The target was a BppU N-terminal domain-containing protein from Caudoviricetes, the tailed phages, and its binding site lay mostly across a set of β-strands.

Target sequence: MMRKNFEIIKGDTLAFAVEIGFDDNPTDLEEASFTVKRNADGENLFQKRLNHGITKVASMGNKLYYRIRVSPWDTKQLEGGFYYYDLEIRINGDVFTILNGLFIIENDITEY

Starting nanobody (VHH) sequence: EVQLVESGGGLVKPGGSLRLSCAASGFTLSKHSMFWFRQAPGKEREFVSAIDSRGELAYADSVKGRFTISRDNAKNSLYLQMNSLRAEDTAVYYCVTTLRDGGLLIEYWGQGTLVTVSS

Backbone model:
């Protein structure tokens, strides 16, 4: 599990990939979710899920590559501030949090 | 500065062949995973092929057996040999690398090169 903070301007696209290594040739992920909340115990503000903002890129040997895309719509209406996120996966019935941290939203310069 | 410059796109008839090239600068290509993606008009970008630093390969099912990814470490370049081209292969093709930043892979994309497969 890795800790990483994101900092974005609201309404911008954020896209990144993760590489997930296994001891043996893995099956595909059964589930994946990128969840953003205002508080650690609060409601989900938005969530990207497998086939809904999280897509498989490739399997290469014992590694899986997945791409996460946070669209402009996910953040455009959020207030600037500090949010919390994690990335969870499920494979072979097991659940892992592979990434978590702060999701920092900056207000854009252009107001409407 | 990481830069990726694709070339070799063009107009080709169905059943034809093209070889795409991607010149990389600002990083050592052989130490990173390299990808080809494509985007057809009105569609999302989709994975085509990959080669990682270990030499492991991956292909989308739609291109398996027709496309071959390769690299030339001396020229810091990535290639895609496309054979038996079909109309559905028409797209802008992108060279992509990922550079590690902690637990993340940060994506760098080239400008793309257009491949048109038409009679």
């Amino acid at each position: 599990m890795m800790r990483k903070n994101f900092e974005i301007i609201k309404g911008d696209t954020l896209a990144f990939a993760v590489e997930i290594g296994f001891d043996d040739n893995p099956t595909d992920l059964e589930e994946a979710s990128f969840t953003v909340k205002r508080n650690a115990d609060g409601e989900n503000l938005f969530q990207k899920r497998l086939n809904h903002g999280i897509t498989k890129v490739a399997s290469m040997g014992n590694k899986l590559y997945y791409r996460i895309r946070v669209s402009p719509w996910d953040t455009k209406q959020l207030e600037g501030g500090f949010y919390y996120y994690d990335l969870e996966i499920r494979i072979n019935g097991d659940v892992f949090t592979i990434l978590n941290g702060l999701f920092i939203i900056e207000n854009d310069i252009t107001e409407y | 500065e990481v830069q990726l410059v694709e070339s070799g796109g063009g107009l080709v008839k169905p059943g034809g062949s093209l070889r795409l090239s991607c010149a990389a600068s600002g990083f050592t290509l052989s130490k990173h995973s390299m990808f080809w993606f494509r985007q057809a008009p009105g569609k999302e970008r989709e994975f085509v092929s990959a080669i990682d630093s270990r030499g492991e390969l991956a292909y989308a099912d739609s291109v398996k057996g027709r496309f071959t990814i390769s690299r030339d470490n001396a020229k810091n370049s990535l290639y895609l040999q496309m054979n038996s081209l079909r109309a559905e292969d028409t797209a802008v093709y992108y060279c992509v690398t990922t550079l590690r930043d902690g637990g993340l892979l940060i994506e760098y994309w080239g400008q793309g090169t257009l491949v048109t497969v038409s009679s």

Numbering runs sequentially along each chain rather than by an antibody scheme. At the start, binder residues from CDR1, CDR2 and the framework gathered around the target's V57 and M60, while CDR3 reached a hydrophobic patch around target F6 and F16 and formed salt bridges with target K4, E19 and R67. All structures and effects on binding were computed, and none was tested experimentally. Each trial made a change to the parent sequence, meaning the best design up to that point, and was judged against it.

Trial 1 made L105F in CDR3, and predicted affinity decreased sharply. The leucine had rested against target A17, E19 and Y65 while its backbone hydrogen-bonded to that of A17. With phenylalanine, the model found no reliable binding arrangement, perhaps because a rigid ring could not fit where the two backbones came so close.

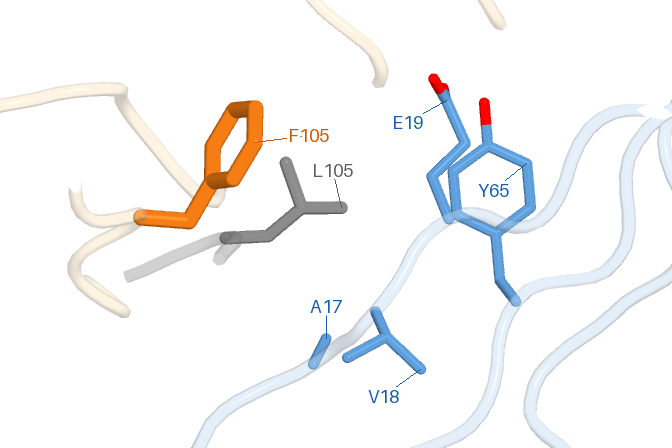
L105F is overlaid on the parent's pose near target A17, E19 and Y65, with the old side chain gray, the new one orange and target residues blue. The close-ups each come from a single predicted structure, whose polar contacts are dashed; the discussion ignores those that don't recur across predictions.

Trial 2, D52I in CDR2, gave much weaker predicted binding. The aspartate had lain against target M60, and the variant could not be placed with confidence. Isoleucine might seem a natural partner for methionine, but the short, charged side chain may have been needed for fit or loop shape.

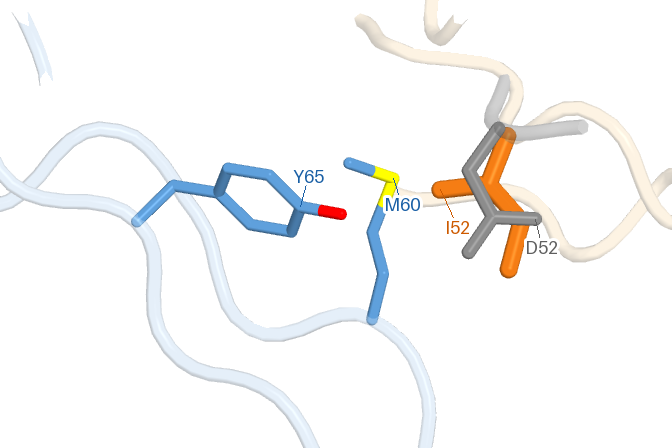
D52I is superimposed on the parent's pose beside target M60 and Y65.

In trial 3, R54N in CDR2 left predicted affinity about the same, and the parent sequence stayed. The arginine had hydrogen-bonded to target N62 and the backbone of M60, but also pressed against the like-charged K63. Asparagine kept no steady contact, so lost bonds and relieved repulsion may have canceled, or neither mattered much.

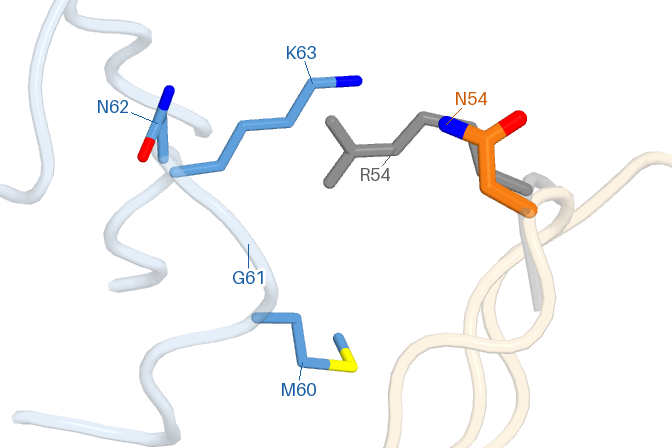
R54N is shown with target M60, G61, N62 and K63.

Trial 4 introduced E56Q in CDR2, making the nanobody far less likely to bind, by the model. The glutamate had sat against target M60 and G61, whereas the glutamine variant had no dependable pose. The change removed a charge while preserving length, and the contacts did not explain so large a loss.

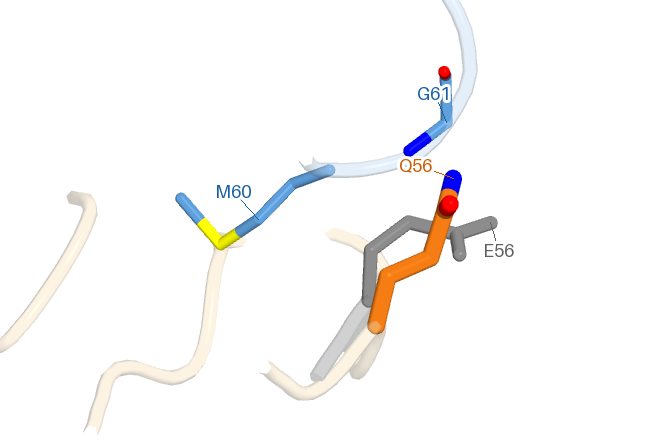
E56Q appears next to target M60 and G61.

With L104F in CDR3, trial 5 greatly decreased predicted affinity. The leucine had nestled among target K4, F6, F16 and L99, a largely nonpolar cluster. No convincing complex emerged with phenylalanine, suggesting that hydrophobicity was insufficient without the right size and shape.

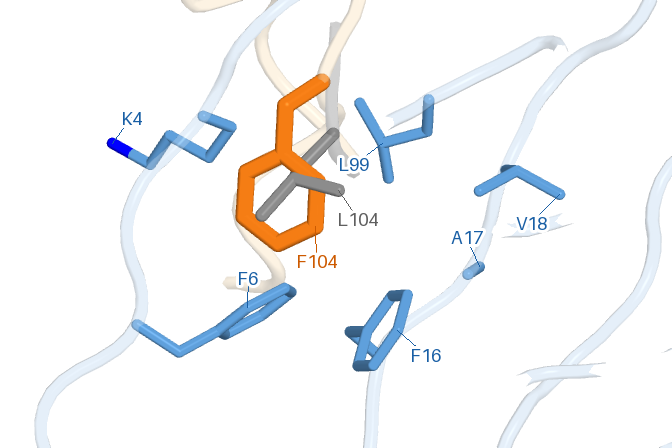
L104F is drawn among target K4, F6, F16 and L99.

Trial 6 made E56N in CDR2, and predicted binding was stronger, so the change entered the parent sequence. Asparagine kept the contacts with target M60 and G61. Since glutamine had also removed the charge, the shorter reach of this amide probably mattered. Elsewhere, binder R54 lost its hydrogen bonds and its proximity to target K63, while binder R45 came near the like-charged target R67.

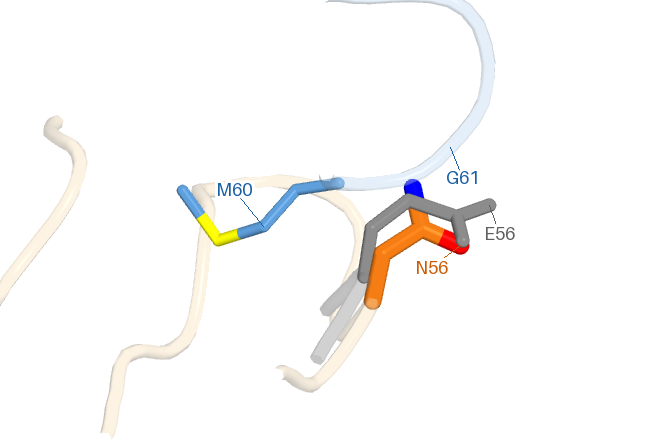
E56N is shown beside target M60 and G61.

Trial 7, D101W in CDR3, brought a large decrease in predicted affinity. The aspartate had formed a salt bridge with target K4, and the variant's placement was uncertain. Tryptophan could not replace that charge pairing, and its bulk may have added to the cost.

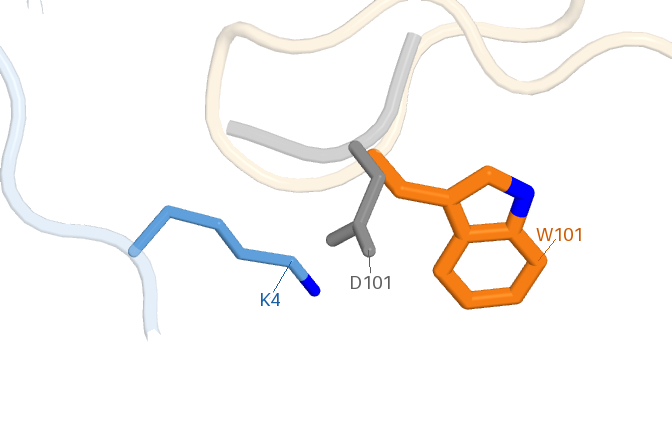
D101W is pictured with target K4.

In trial 8, L104G made predicted binding far weaker. Glycine removed the side chain that had filled the space among target K4, F6, F16 and L99, and no trustworthy pose remained. Both the lost packing and a more flexible CDR3 could have contributed.

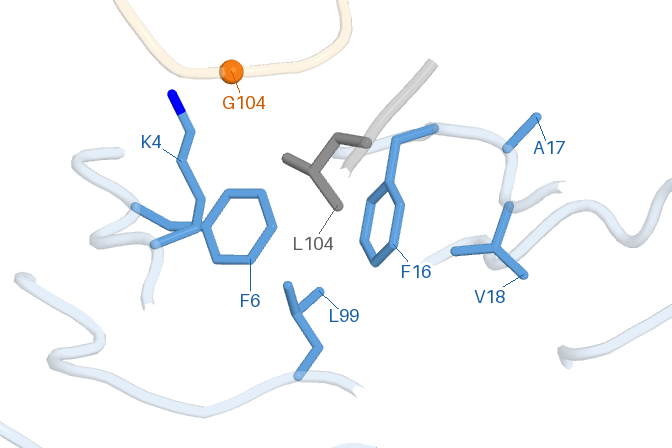
L104G is laid onto the parent's pose among target K4, F6, F16 and L99.

Trial 9 tested L104T, which the model rated much less likely to bind. Leucine's contacts with the same target cluster gave way to an unresolved binding mode. Threonine is smaller and carries a hydroxyl, so it probably covered the nonpolar surface poorly and was costly to bury.

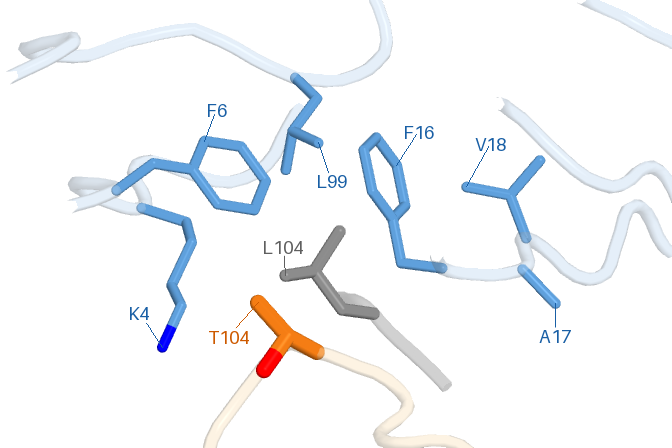
L104T is overlaid on the parent's pose with target K4, F6, F16 and L99.

Trial 10 introduced A50V in CDR2, and predicted affinity fell steeply. Alanine's methyl group had touched target M60, but with valine the model could not settle on a complex. The space beside the methionine apparently left little room for a branched side chain.

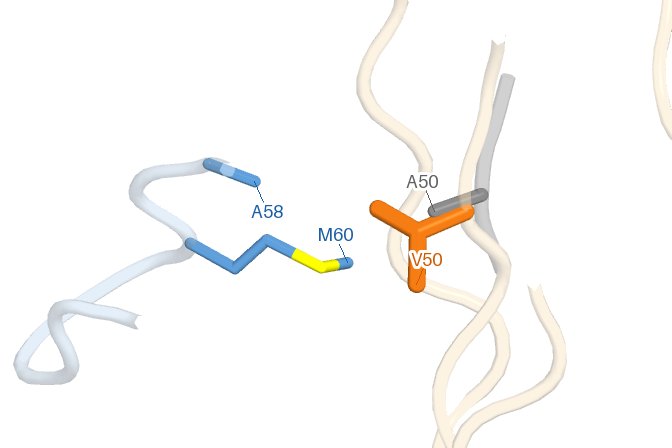
A50V appears near target A58 and M60.

With L105V, trial 11 gave weaker predicted binding. Valine still touched target A17 but lost leucine's backbone hydrogen bond to it, along with the contacts to target E19 and Y65. Binder F35 also came away from target M60, and binder F37 from target V57. The shorter, β-branched residue may have shifted the whole nanobody, a cost not offset by separating binder R45 from target R67.

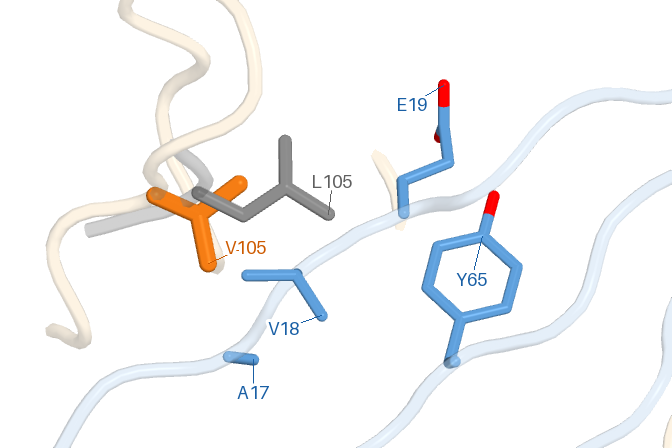
L105V is drawn with target A17, V18, E19 and Y65.

Trial 12 made G102Y in CDR3, and predicted affinity decreased. Glycine had only grazed target M2, whereas tyrosine lay against it, and binder R45 moved away from target R67. These seemingly helpful differences did not explain the result. Possibly the loop needed a backbone conformation that glycine adopts more easily.

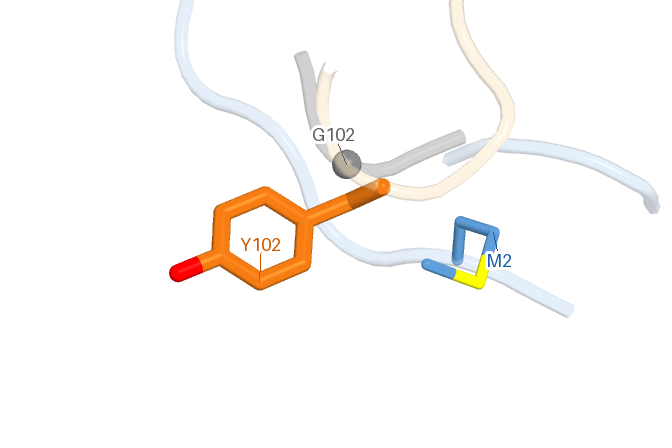
G102Y is shown beside target M2.

Trial 13, L104I, greatly increased predicted affinity and was carried into the parent sequence. Isoleucine met the same target residues as leucine: K4, F6, F16 and L99. It has the same size and nonpolar character but branches closer to the backbone, which may have improved the fit or steadied the loop. Binder R100 also ceased to sit near the like-charged target K63, possibly easing repulsion.

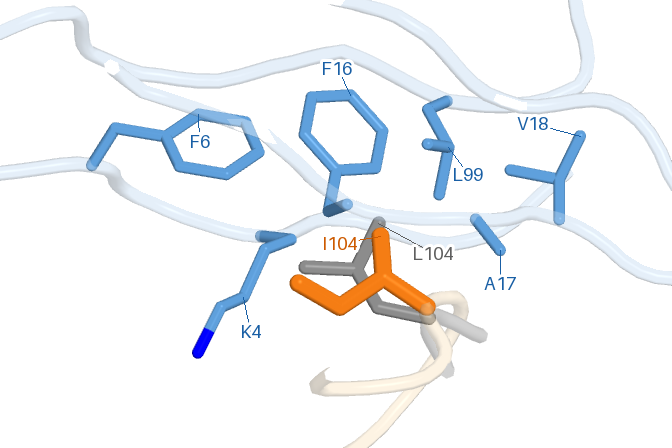
L104I is pictured among target K4, F6, F16 and L99.

In trial 14, K31E in CDR1 left predicted binding essentially unchanged and was not kept. Neither lysine nor glutamate made a lasting contact with the target, which probably explained why even a charge reversal was tolerated.

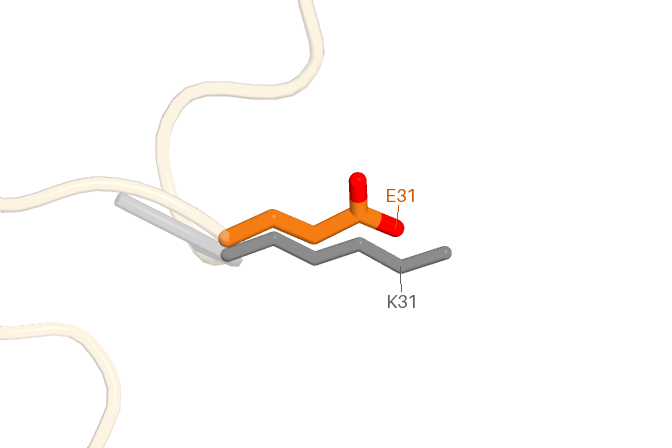
K31E is shown with no target residue close enough to draw.

Trial 15 tested D52T, and the nanobody became far less likely to bind, by the model. Aspartate's contact with target M60 gave way to an uncertain pose. Threonine is small and polar, so those properties alone seemed insufficient, pointing to aspartate's charge or particular geometry.

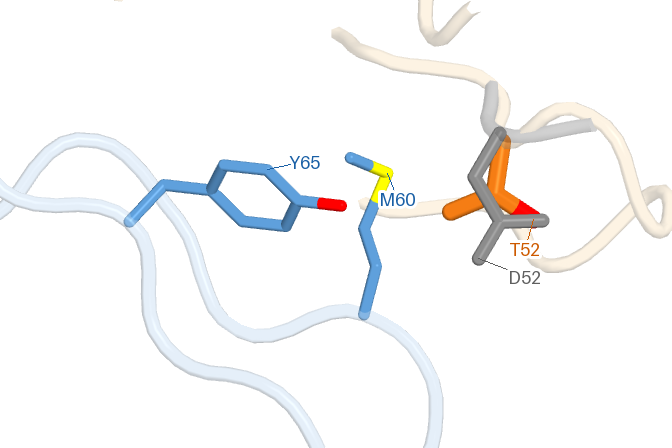
D52T is superimposed on the parent's pose near target M60 and Y65.

With R54A, trial 16 made no appreciable difference to predicted affinity, and the parent sequence retained arginine. By this stage the arginine had no steady target contact, and alanine had none either. Together with R54N, this suggested that the side chain contributed little.

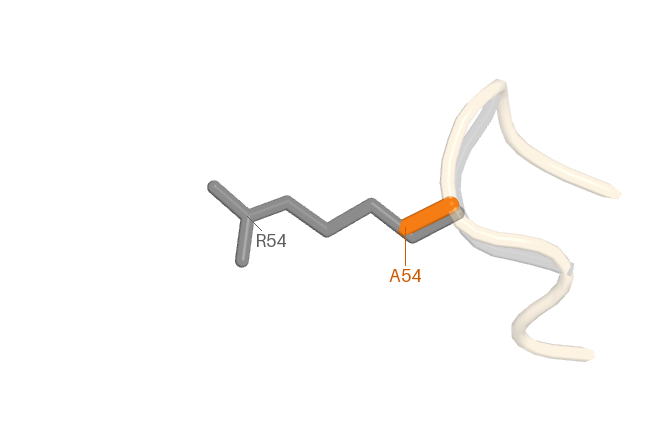
R54A appears without target residues, as none lay near enough.

Trial 17 introduced S33P in CDR1, and predicted binding was stronger, so proline joined the parent sequence. Serine had hydrogen-bonded to target Y65, while proline only brushed target M60 and Y65. The contacts alone did not account for the gain. Proline restricts the backbone and may have held CDR1 in a shape suited to binding.

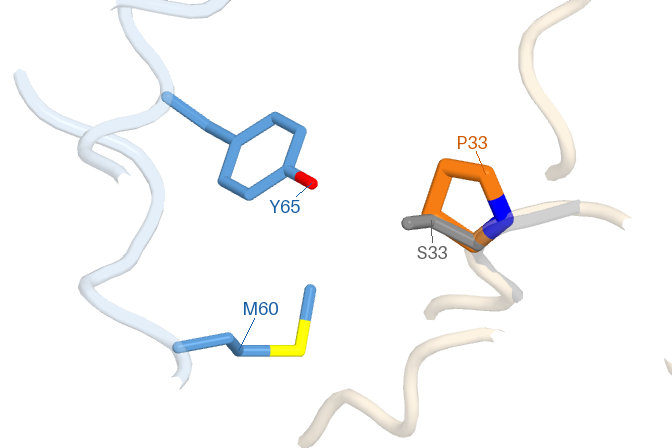
S33P is drawn beside target M60 and Y65.

Trial 18, E107Y in CDR3, sharply decreased predicted affinity. Glutamate had rested against target F16 and R67 and formed a salt bridge with the latter. Tyrosine touched both and also target A17, while binder A58 gained contact with target M60, but the salt bridge was gone. The added packing apparently could not compensate for the lost charge pair.

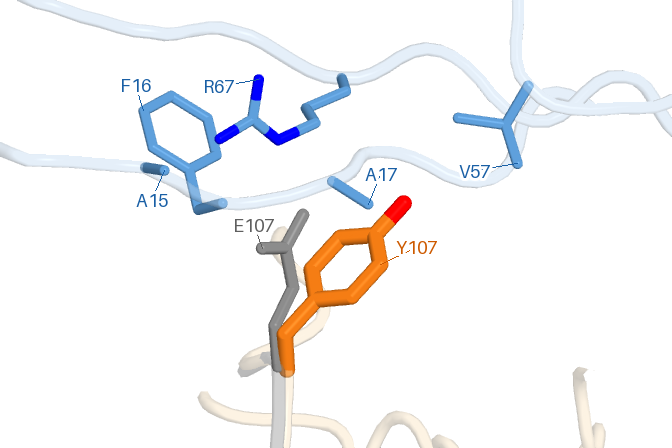
E107Y is shown with target A15, F16, A17, V57 and R67.

In trial 19, D52L made predicted binding much weaker. Where aspartate had leaned on target M60, leucine yielded no reliable complex. Unlike isoleucine and threonine, leucine is not β-branched, so such branching could not explain all the losses here. A need for the compact carboxylate, perhaps to organize CDR2, fitted all three.

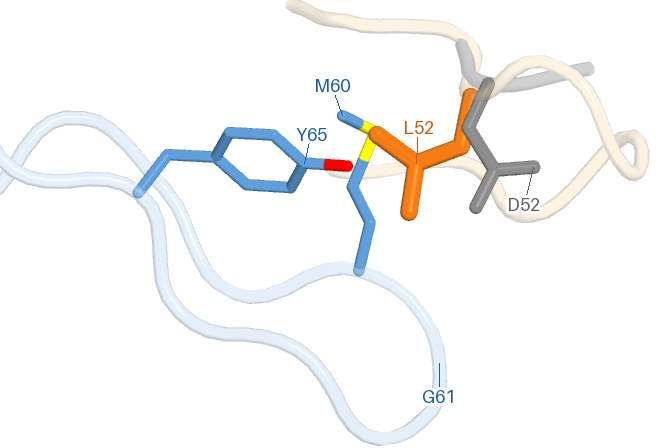
D52L is laid onto the parent's pose beside target M60, G61 and Y65.

The best design overall carried S33P+E56N+L104I. Its predicted binding was far stronger than that of the starting nanobody, and its interface was modeled with confidence.

Final sequence: EVQLVESGGGLVKPGGSLRLSCAASGFTLSKHPMFWFRQAPGKEREFVSAIDSRGNLAYADSVKGRFTISRDNAKNSLYLQMNSLRAEDTAVYYCVTTLRDGGILIEYWGQGTLVTVSS

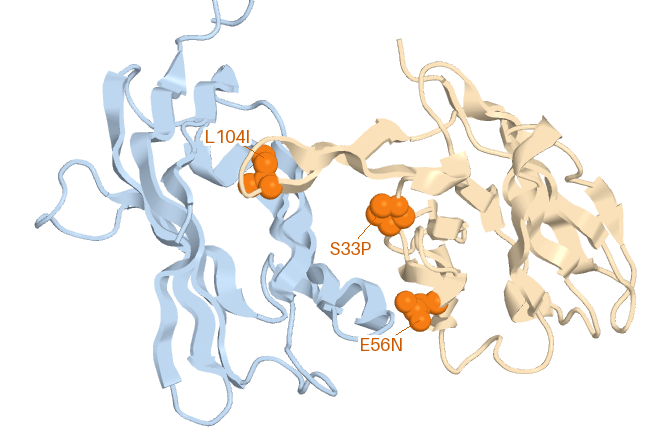
The final complex shows the target in pale blue and the binder in pale orange, with the side chains of S33P+E56N+L104I as orange spheres.

The predictions favored a binder that matched this target's nonpolar surfaces closely in shape. In CDR3, that meant isoleucine at 104 against target K4, F6, F16 and L99, and leucine at 105 against target A17 and Y65, with its backbone hydrogen bond intact. Around target M60 and G61, they favored compact binder residues: alanine at 50, aspartate at 52 and asparagine at 56, with proline nearby at 33. Binder F35, F37 and F47 covered target V57, although they were never varied.

Charge pairs completed the modeled interface: binder D101 with target K4, binder E107 with target R67, and the untested binder R100 with target E19. Binder positions 31 and 54 tolerated the changes tried. The predictions argued against trading the acids at 101 and 107 for aromatics, placing aromatic rings at 102, 104 or 105, shrinking 104 or 105, enlarging 50, replacing the aspartate at 52, or using glutamine at 56.